The target is a 4Fe-4S ferredoxin-type domain-containing protein. Its site is a largely hydrophobic stretch of β-sheet, bordered by helices and loops.

Target sequence: MPKYGLLIDYDFCTGCHVCEVACKQEHNRPPGDWGIHVMEVEPKIAGGKLYYFPFPTDHCNLCGKRIAKGLQPACVQHCQANVMKFGKIEELINYIQGKTKTVLWVPH

The starting design is an 88-residue minibinder: PHYLSLEFVERLVARAFEEEKVDGIEVIEIILEREGDEAILLIRVRIPLPNGEQILPLGMMILAKNVEEDIRELVRTINYVARKLQNQ

A model of the two together, with the target as the first chain:
């Protein structure tokens, strides 16, 4: 089967945490069990920007049931800043070129 | 060990490249951001292509108890992507 992933462009994430809630509602996750988690990243250099770092955890299953129905993963569909893209890894890599704050995530 | 240091993870990454027979792909940068018993691992690689190169940052959340297998899985993915790119 083709390998799927999640591409996240951190330049524009607002830190709204909607992706966490959407994933929790979709998978009925208990408190403290996140399929995607938003980390606050402090600047490494004085004058740098504080930004937010959503990342899929080891509990992420890439929303297999939604994908089977032709839907996007819950976190992708509900991202307010539209910074997430789901797809086959070989398709996603075409969106990374020239970007320094975009990461391809390959959950288990 | 049950703790995650950058040096330890770097050694595990190198071992995984060897064990998975990943050749011709350069590791440019390894970033490890710890959060308790978990860590975010980012590996940026350079993949040579016939007409240039592809820089590819891949990420995975790893657990201290599973760190060796998690890193091996990420390296397998790097190899898979690299071969797909090189055969385009």

All structures and effects on binding described here are a prediction model's estimates, presumably reasonable but not measured. Each variant is made from the best design so far and compared with it.

The first variant combines p.Leu42Lys in binder strand 2 with p.Gln54Phe in strand 3, and predicted binding is reduced. Neither it nor the starting design can be placed reliably on the target, so contacts offer no explanation, and the two mutations cannot be judged separately.

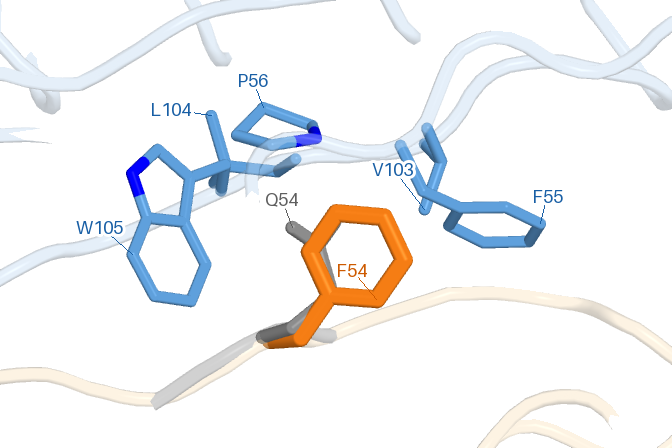
Close-up of p.Gln54Phe with target Phe55, Val103 and Trp105, the old binder laid onto the new pose (old side chain gray, new one orange, target residues blue). Dashes in these pictures mark polar contacts in a single prediction; a bond that most other predictions lack is treated as absent in the text.

With p.Met61Gln in strand 3, computed binding goes down. A flexible hydrophobic side chain becomes a polar amide, but the pose remains uncertain and the loss cannot be traced to a contact.

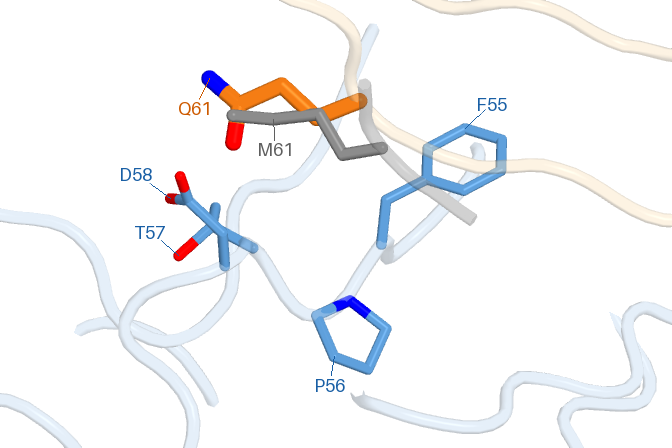
The p.Met61Gln mutation with target Phe55, Pro56, Thr57 and Asp58.

For p.Glu73Asn in helix 2, the predicted effect is strongly positive. The binder now takes up a well-defined pose, yet its Asn73 has no consistent partner on the target. Removing a negative charge may help indirectly, although the contacts do not show how. This variant becomes the best design so far.

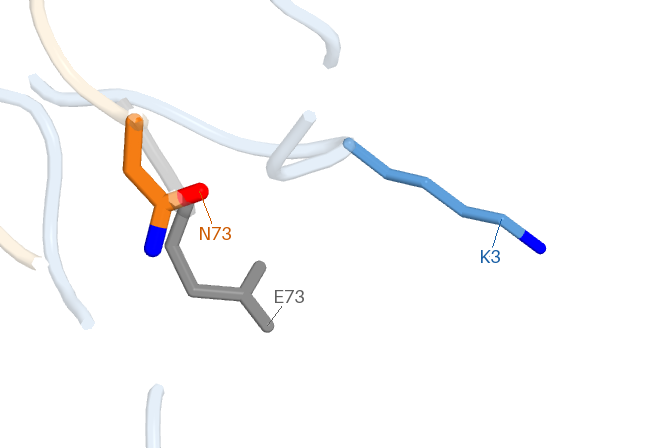
The p.Glu73Asn mutation with target Lys3.

The loop mutation p.Glu29Lys is expected to give a weaker binder. Binder Glu29 grazes target Lys44 and Ile45, whereas lysine keeps no lasting contact, possibly because target Lys44 repels it. Binder Ile40 and Leu42 also lose touch with target Trp105, and a new salt bridge from binder Lys84 to target Glu90 apparently does not compensate.

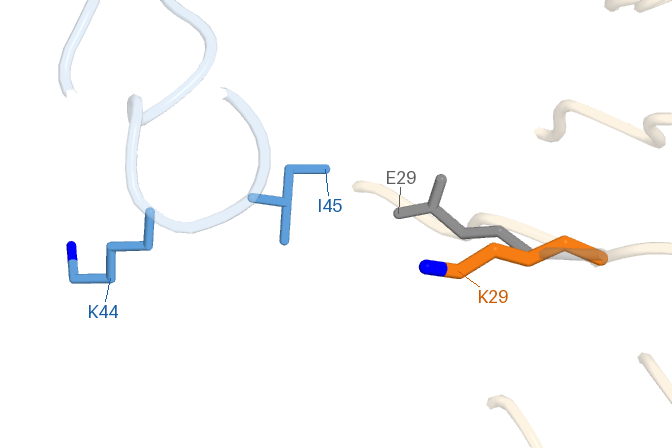
The p.Glu29Lys mutation with target Lys44 and Ile45.

With p.Pro57Ile in strand 3, predicted binding is greatly improved. The proline lies against target Thr102 and Val103 and forms a backbone hydrogen bond with target Leu104. Isoleucine keeps that bond, adds backbone pairing with target Thr102, and nestles among target Tyr10, Phe53 and Val103. Proline lacks a backbone NH, while isoleucine supplies one and favors β-strands, so the gain probably reflects both better strand pairing and fuller hydrophobic packing. The mutation is carried forward with p.Glu73Asn.

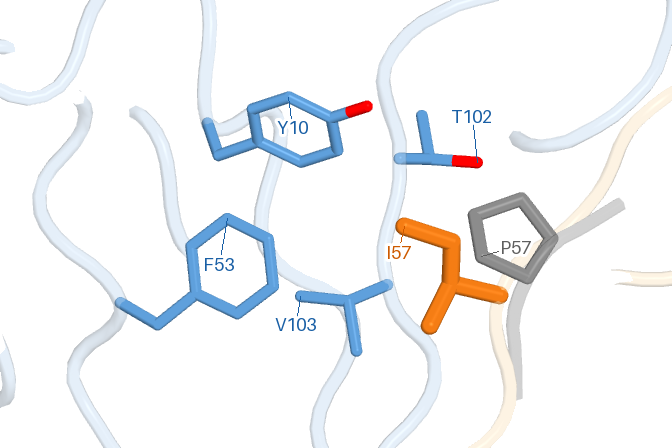
The p.Pro57Ile mutation with target Tyr10, Phe53, Thr102 and Val103.

In the same strand, p.Ile55Pro is predicted to be very harmful. Binder Ile55 only brushes target Lys99 and Thr100, but with proline there the binder no longer has a reliable placement. Since little direct contact is at stake, the likely cause is distortion of the strand that pairs with the target.

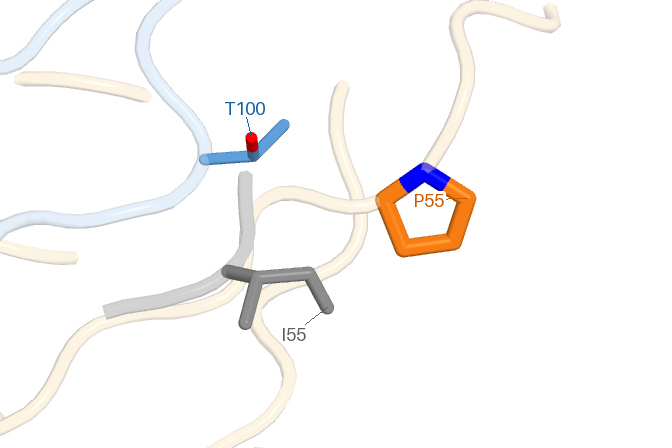
The p.Ile55Pro mutation with target Thr100, the variant laid onto the earlier design's pose.

Further along strand 3, p.Leu63Lys leaves predicted binding essentially unchanged. Leucine rests against target Asp58 and His108, while lysine forms a salt bridge with that aspartate. This looks like an even exchange of packing for charge pairing at a polar part of the site, and the mutation is not kept.

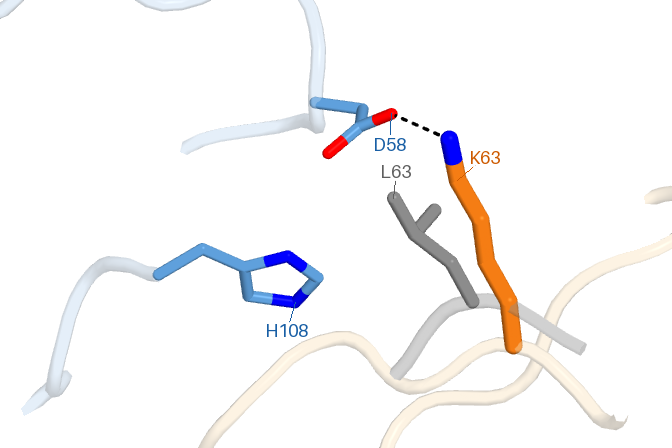
The p.Leu63Lys mutation with target Asp58 and His108.

The helix 2 mutation p.Asp70His is predicted to be harmless but brings no clear gain. Both side chains contact target His108, and the new histidine also hydrogen-bonds to it. However, binder Met61 loses its backbone hydrogen bond to that residue and binder Leu63 loses its contact there, which may cancel the benefit. The binder retains Asp70.

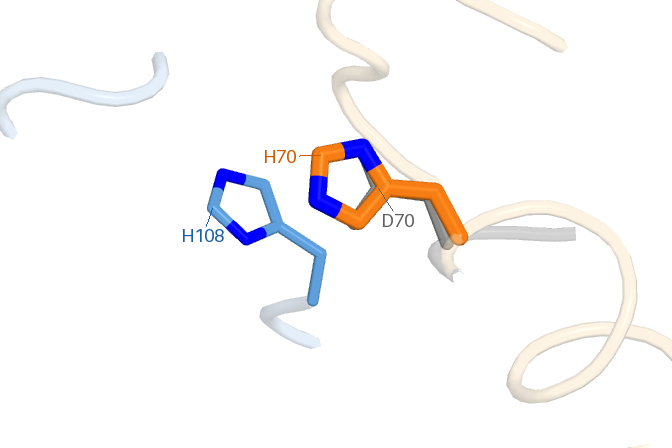
The p.Asp70His mutation with target His108.

Computed binding goes down sharply with p.Arg76Trp, also in helix 2. Arginine makes glancing contact with target Met1, and tryptophan merely skims target Lys3. The binder moves, giving up contacts from its Ile40 to target Trp105 and from its Leu42 to target Phe53. The bulky ring seems to disturb the pose without finding a pocket of its own.

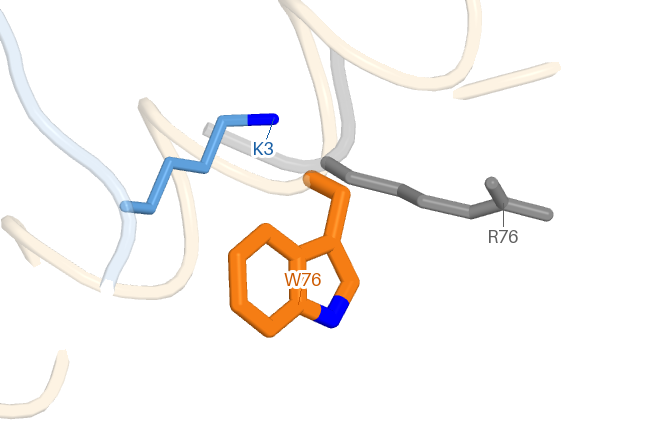
The p.Arg76Trp mutation with target Lys3.

Pairing p.Arg44Pro in strand 2 with p.Ile57Leu in strand 3 has a roughly neutral predicted effect. The arginine's faint contacts with target Tyr10 and Ile45 disappear. In a shifted pose, binder Leu57 only grazes target Ile96, Thr102 and Leu104, without the isoleucine's packing or backbone bonds. New contacts from binder Glu29 and Ile31 to target Val41, Pro43 and Lys44 may offset these losses. The pair is not adopted.

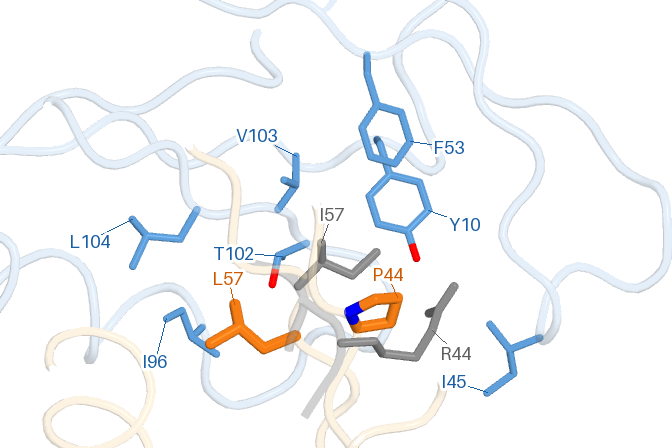
The p.Arg44Pro and p.Ile57Leu mutations with target Tyr10, Ile45, Phe53, Ile96 and Thr102 to Leu104.

A variant carrying p.Ile31Val in strand 1 and p.Leu63Phe in strand 3 is expected to be a weaker binder. The shorter valine loses the isoleucine's contact with target Ile45, while phenylalanine meets target Asp58 and His108 as leucine does. Binder Ile40 and Leu42 also part from target Trp105. Looser hydrophobic packing is a plausible cause, though neither mutation is tested alone.

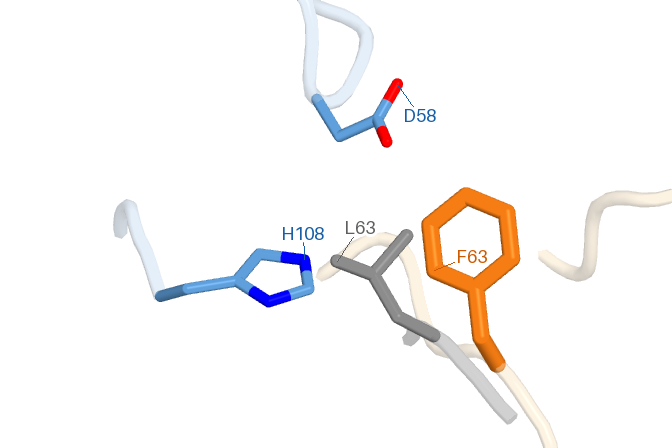
The p.Leu63Phe mutation with target Asp58 and His108.

When p.Arg44Pro is combined with p.Glu69Arg in helix 2, computed binding goes up. Binder Pro44 now sits against target Ile45, which the arginine only brushes. Binder Arg69 just reaches target His108, whereas the glutamate has no regular partner. Binder Glu29 also gains a hydrogen bond to the backbone of target Lys44, and binder Ile31 and Leu42 meet target Pro43 and Phe55, respectively. A closer fit of the binder's sheet may explain the gain, but neither mutation can take sole credit. Both enter the best design so far.

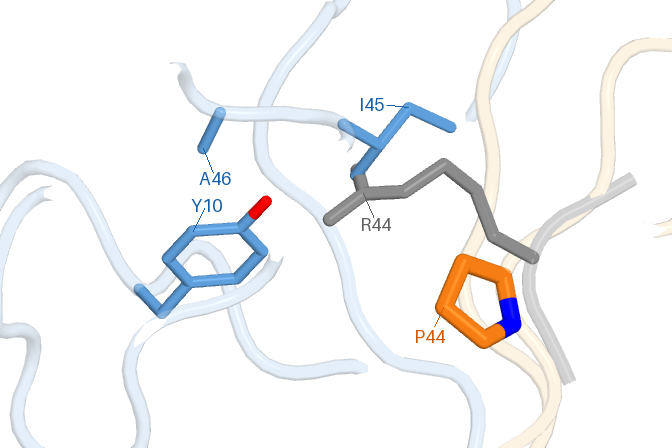
The p.Arg44Pro mutation with target Tyr10, Ile45 and Ala46.

The predicted effect of p.Glu33His in strand 1 is negative. Either side chain lies against target Met39, so the local contact does not explain the result. The cost may arise elsewhere, as binder Leu42 and Pro44 separate from target Phe55 and Ile45, and binder Gln54 loses its hydrogen bond to the backbone of target Ile96.

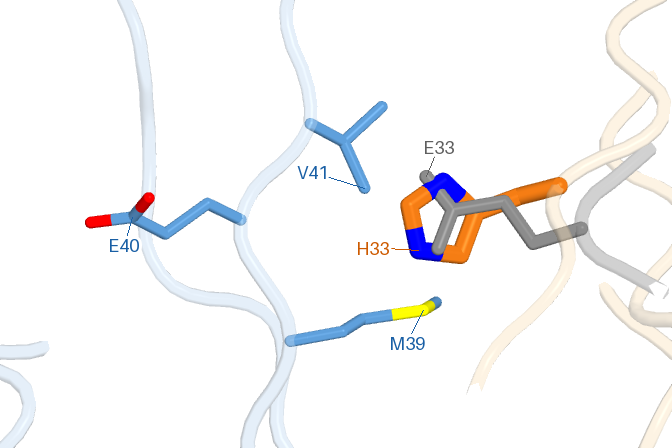
The p.Glu33His mutation with target Met39, Glu40 and Val41.

With p.Tyr80His in helix 2, predicted binding is greatly reduced. Tyrosine covers target Met1, Ile89 and Ile93. Histidine keeps the methionine contact and hydrogen-bonds to target Glu90, but it leaves both isoleucines, and the binder shifts. This hydrophobic patch appears better served by a large aromatic ring than by a smaller, more polar one.

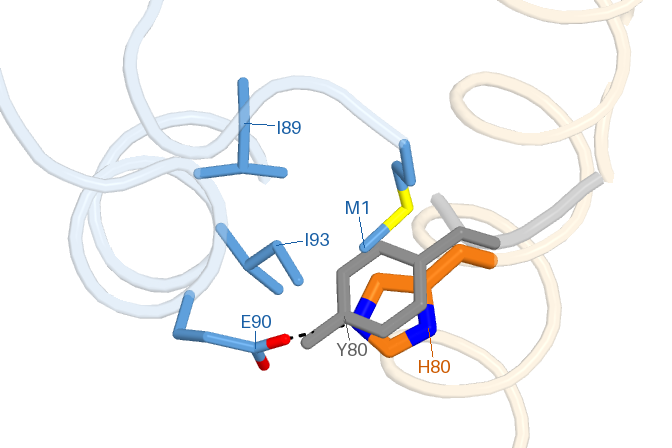
The p.Tyr80His mutation with target Met1, Ile89, Glu90 and Ile93.

In strand 2, p.Val45Trp is expected to give a much weaker binder. Valine has only marginal contact with target Ile45, and tryptophan has none that persists. The pose changes, taking binder Leu42 off target Phe55 and binder Gln54 off target Ile96. One possibility is that the large ring disrupts the binder's own packing.

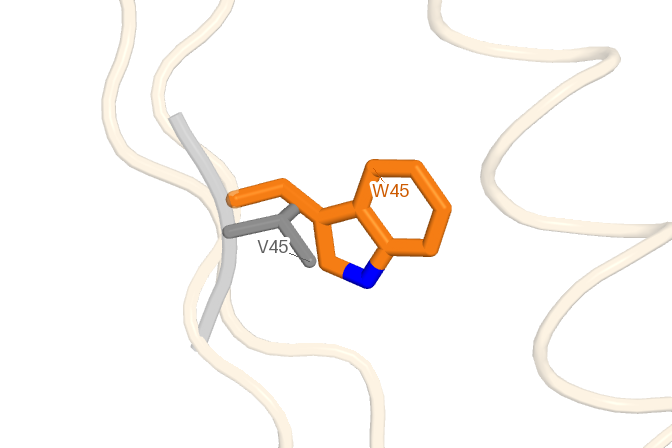
The p.Val45Trp mutation, with no target residue close enough to be drawn.

The strand 3 mutation p.Met60Arg is predicted to be highly harmful. Methionine fits against target Val106 and His108, while the arginine variant has no dependable pose. A charged group is probably hard to accommodate next to that valine and the paired strands.

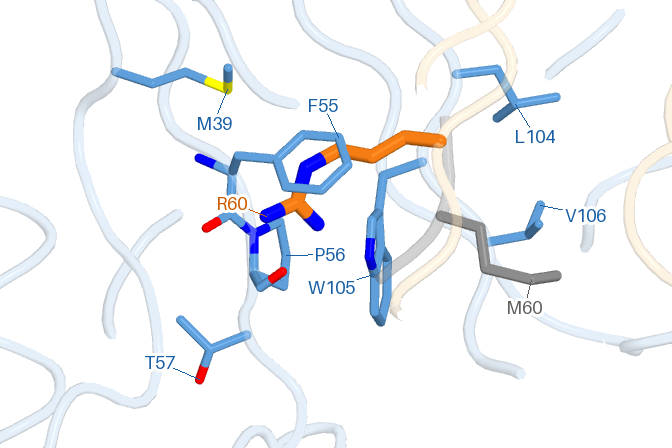
The p.Met60Arg mutation with target Phe55, Leu104, Trp105 and Val106, the variant laid onto the earlier design's pose.

For the loop mutation p.Glu29Gln, computed binding goes down steeply. Binder Glu29 lies against target Lys44 and hydrogen-bonds to its backbone. Glutamine only skims target Lys44 and Ile45, and the binder shifts away from its contacts through Leu42 to target Phe55 and through Gln54 to target Ile96. Because glutamine is nearly the same size as glutamate, and lysine is also unfavorable here, the negative charge probably matters.

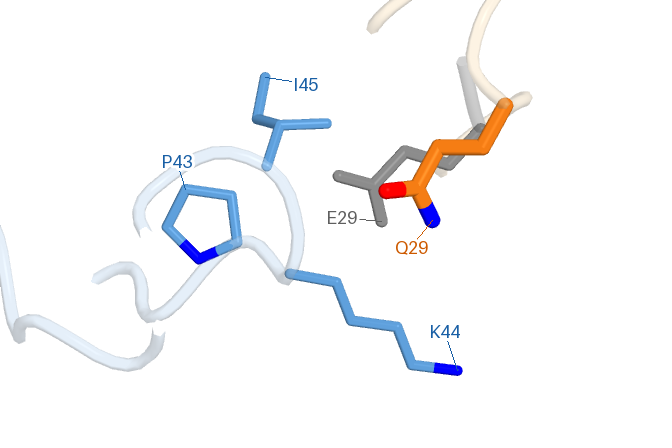
The p.Glu29Gln mutation with target Pro43, Lys44 and Ile45.

The best design overall carries p.Arg44Pro, p.Pro57Ile, p.Glu69Arg and p.Glu73Asn. Its interface is modelled with confidence, and it is expected to be a much stronger binder than the starting design.

Final sequence: PHYLSLEFVERLVARAFEEEKVDGIEVIEIILEREGDEAILLIPVRIPLPNGEQILILGMMILAKNVERDIRNLVRTINYVARKLQNQ

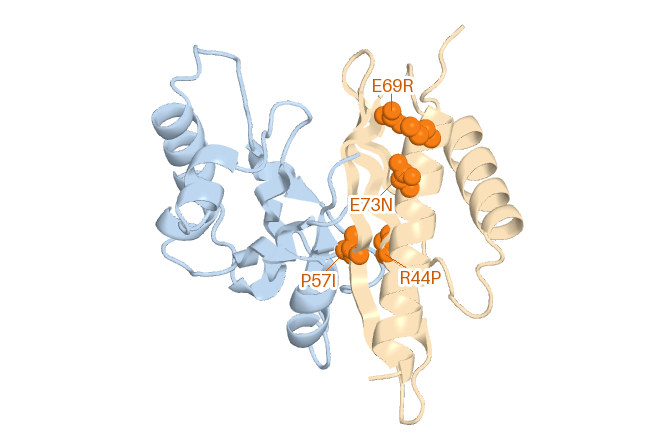
The whole final complex, with the target pale blue, the binder pale orange and the side chains that differ from the start as orange spheres.

The predictions favor a binder whose strand 3 pairs with target Thr102, Leu104 and Val106 through the backbone of binder Ile57 and Gly59. Binder position 57 suits a hydrophobic, strand-forming residue that reaches target Tyr10, Phe53 and Val103, and position 60 suits a nonpolar one such as methionine. Alongside, hydrophobic binder residues Ile31, Ile40, Leu42 and Pro44 cover target Met39, Val41, Pro43, Ile45, Phe53 and Phe55.

Around this core, the predictions favor an acidic side chain at binder position 29 beside target Lys44, and a large aromatic ring at binder position 80 over target Ile89 and Ile93. Binder Gln54 adds hydrogen bonds to the target backbone around Ile96. Asparagine is preferred to glutamate at binder position 73 for reasons the contacts leave open, while position 63 accepts either leucine or lysine.

The changes to avoid in the binder are proline at position 55 or 57, arginine at 60, loss of the negative charge at 29, histidine at 33 or 80, and tryptophan at 45 or 76. An added hydrogen bond or salt bridge does not reliably improve predicted binding when packing is lost in exchange.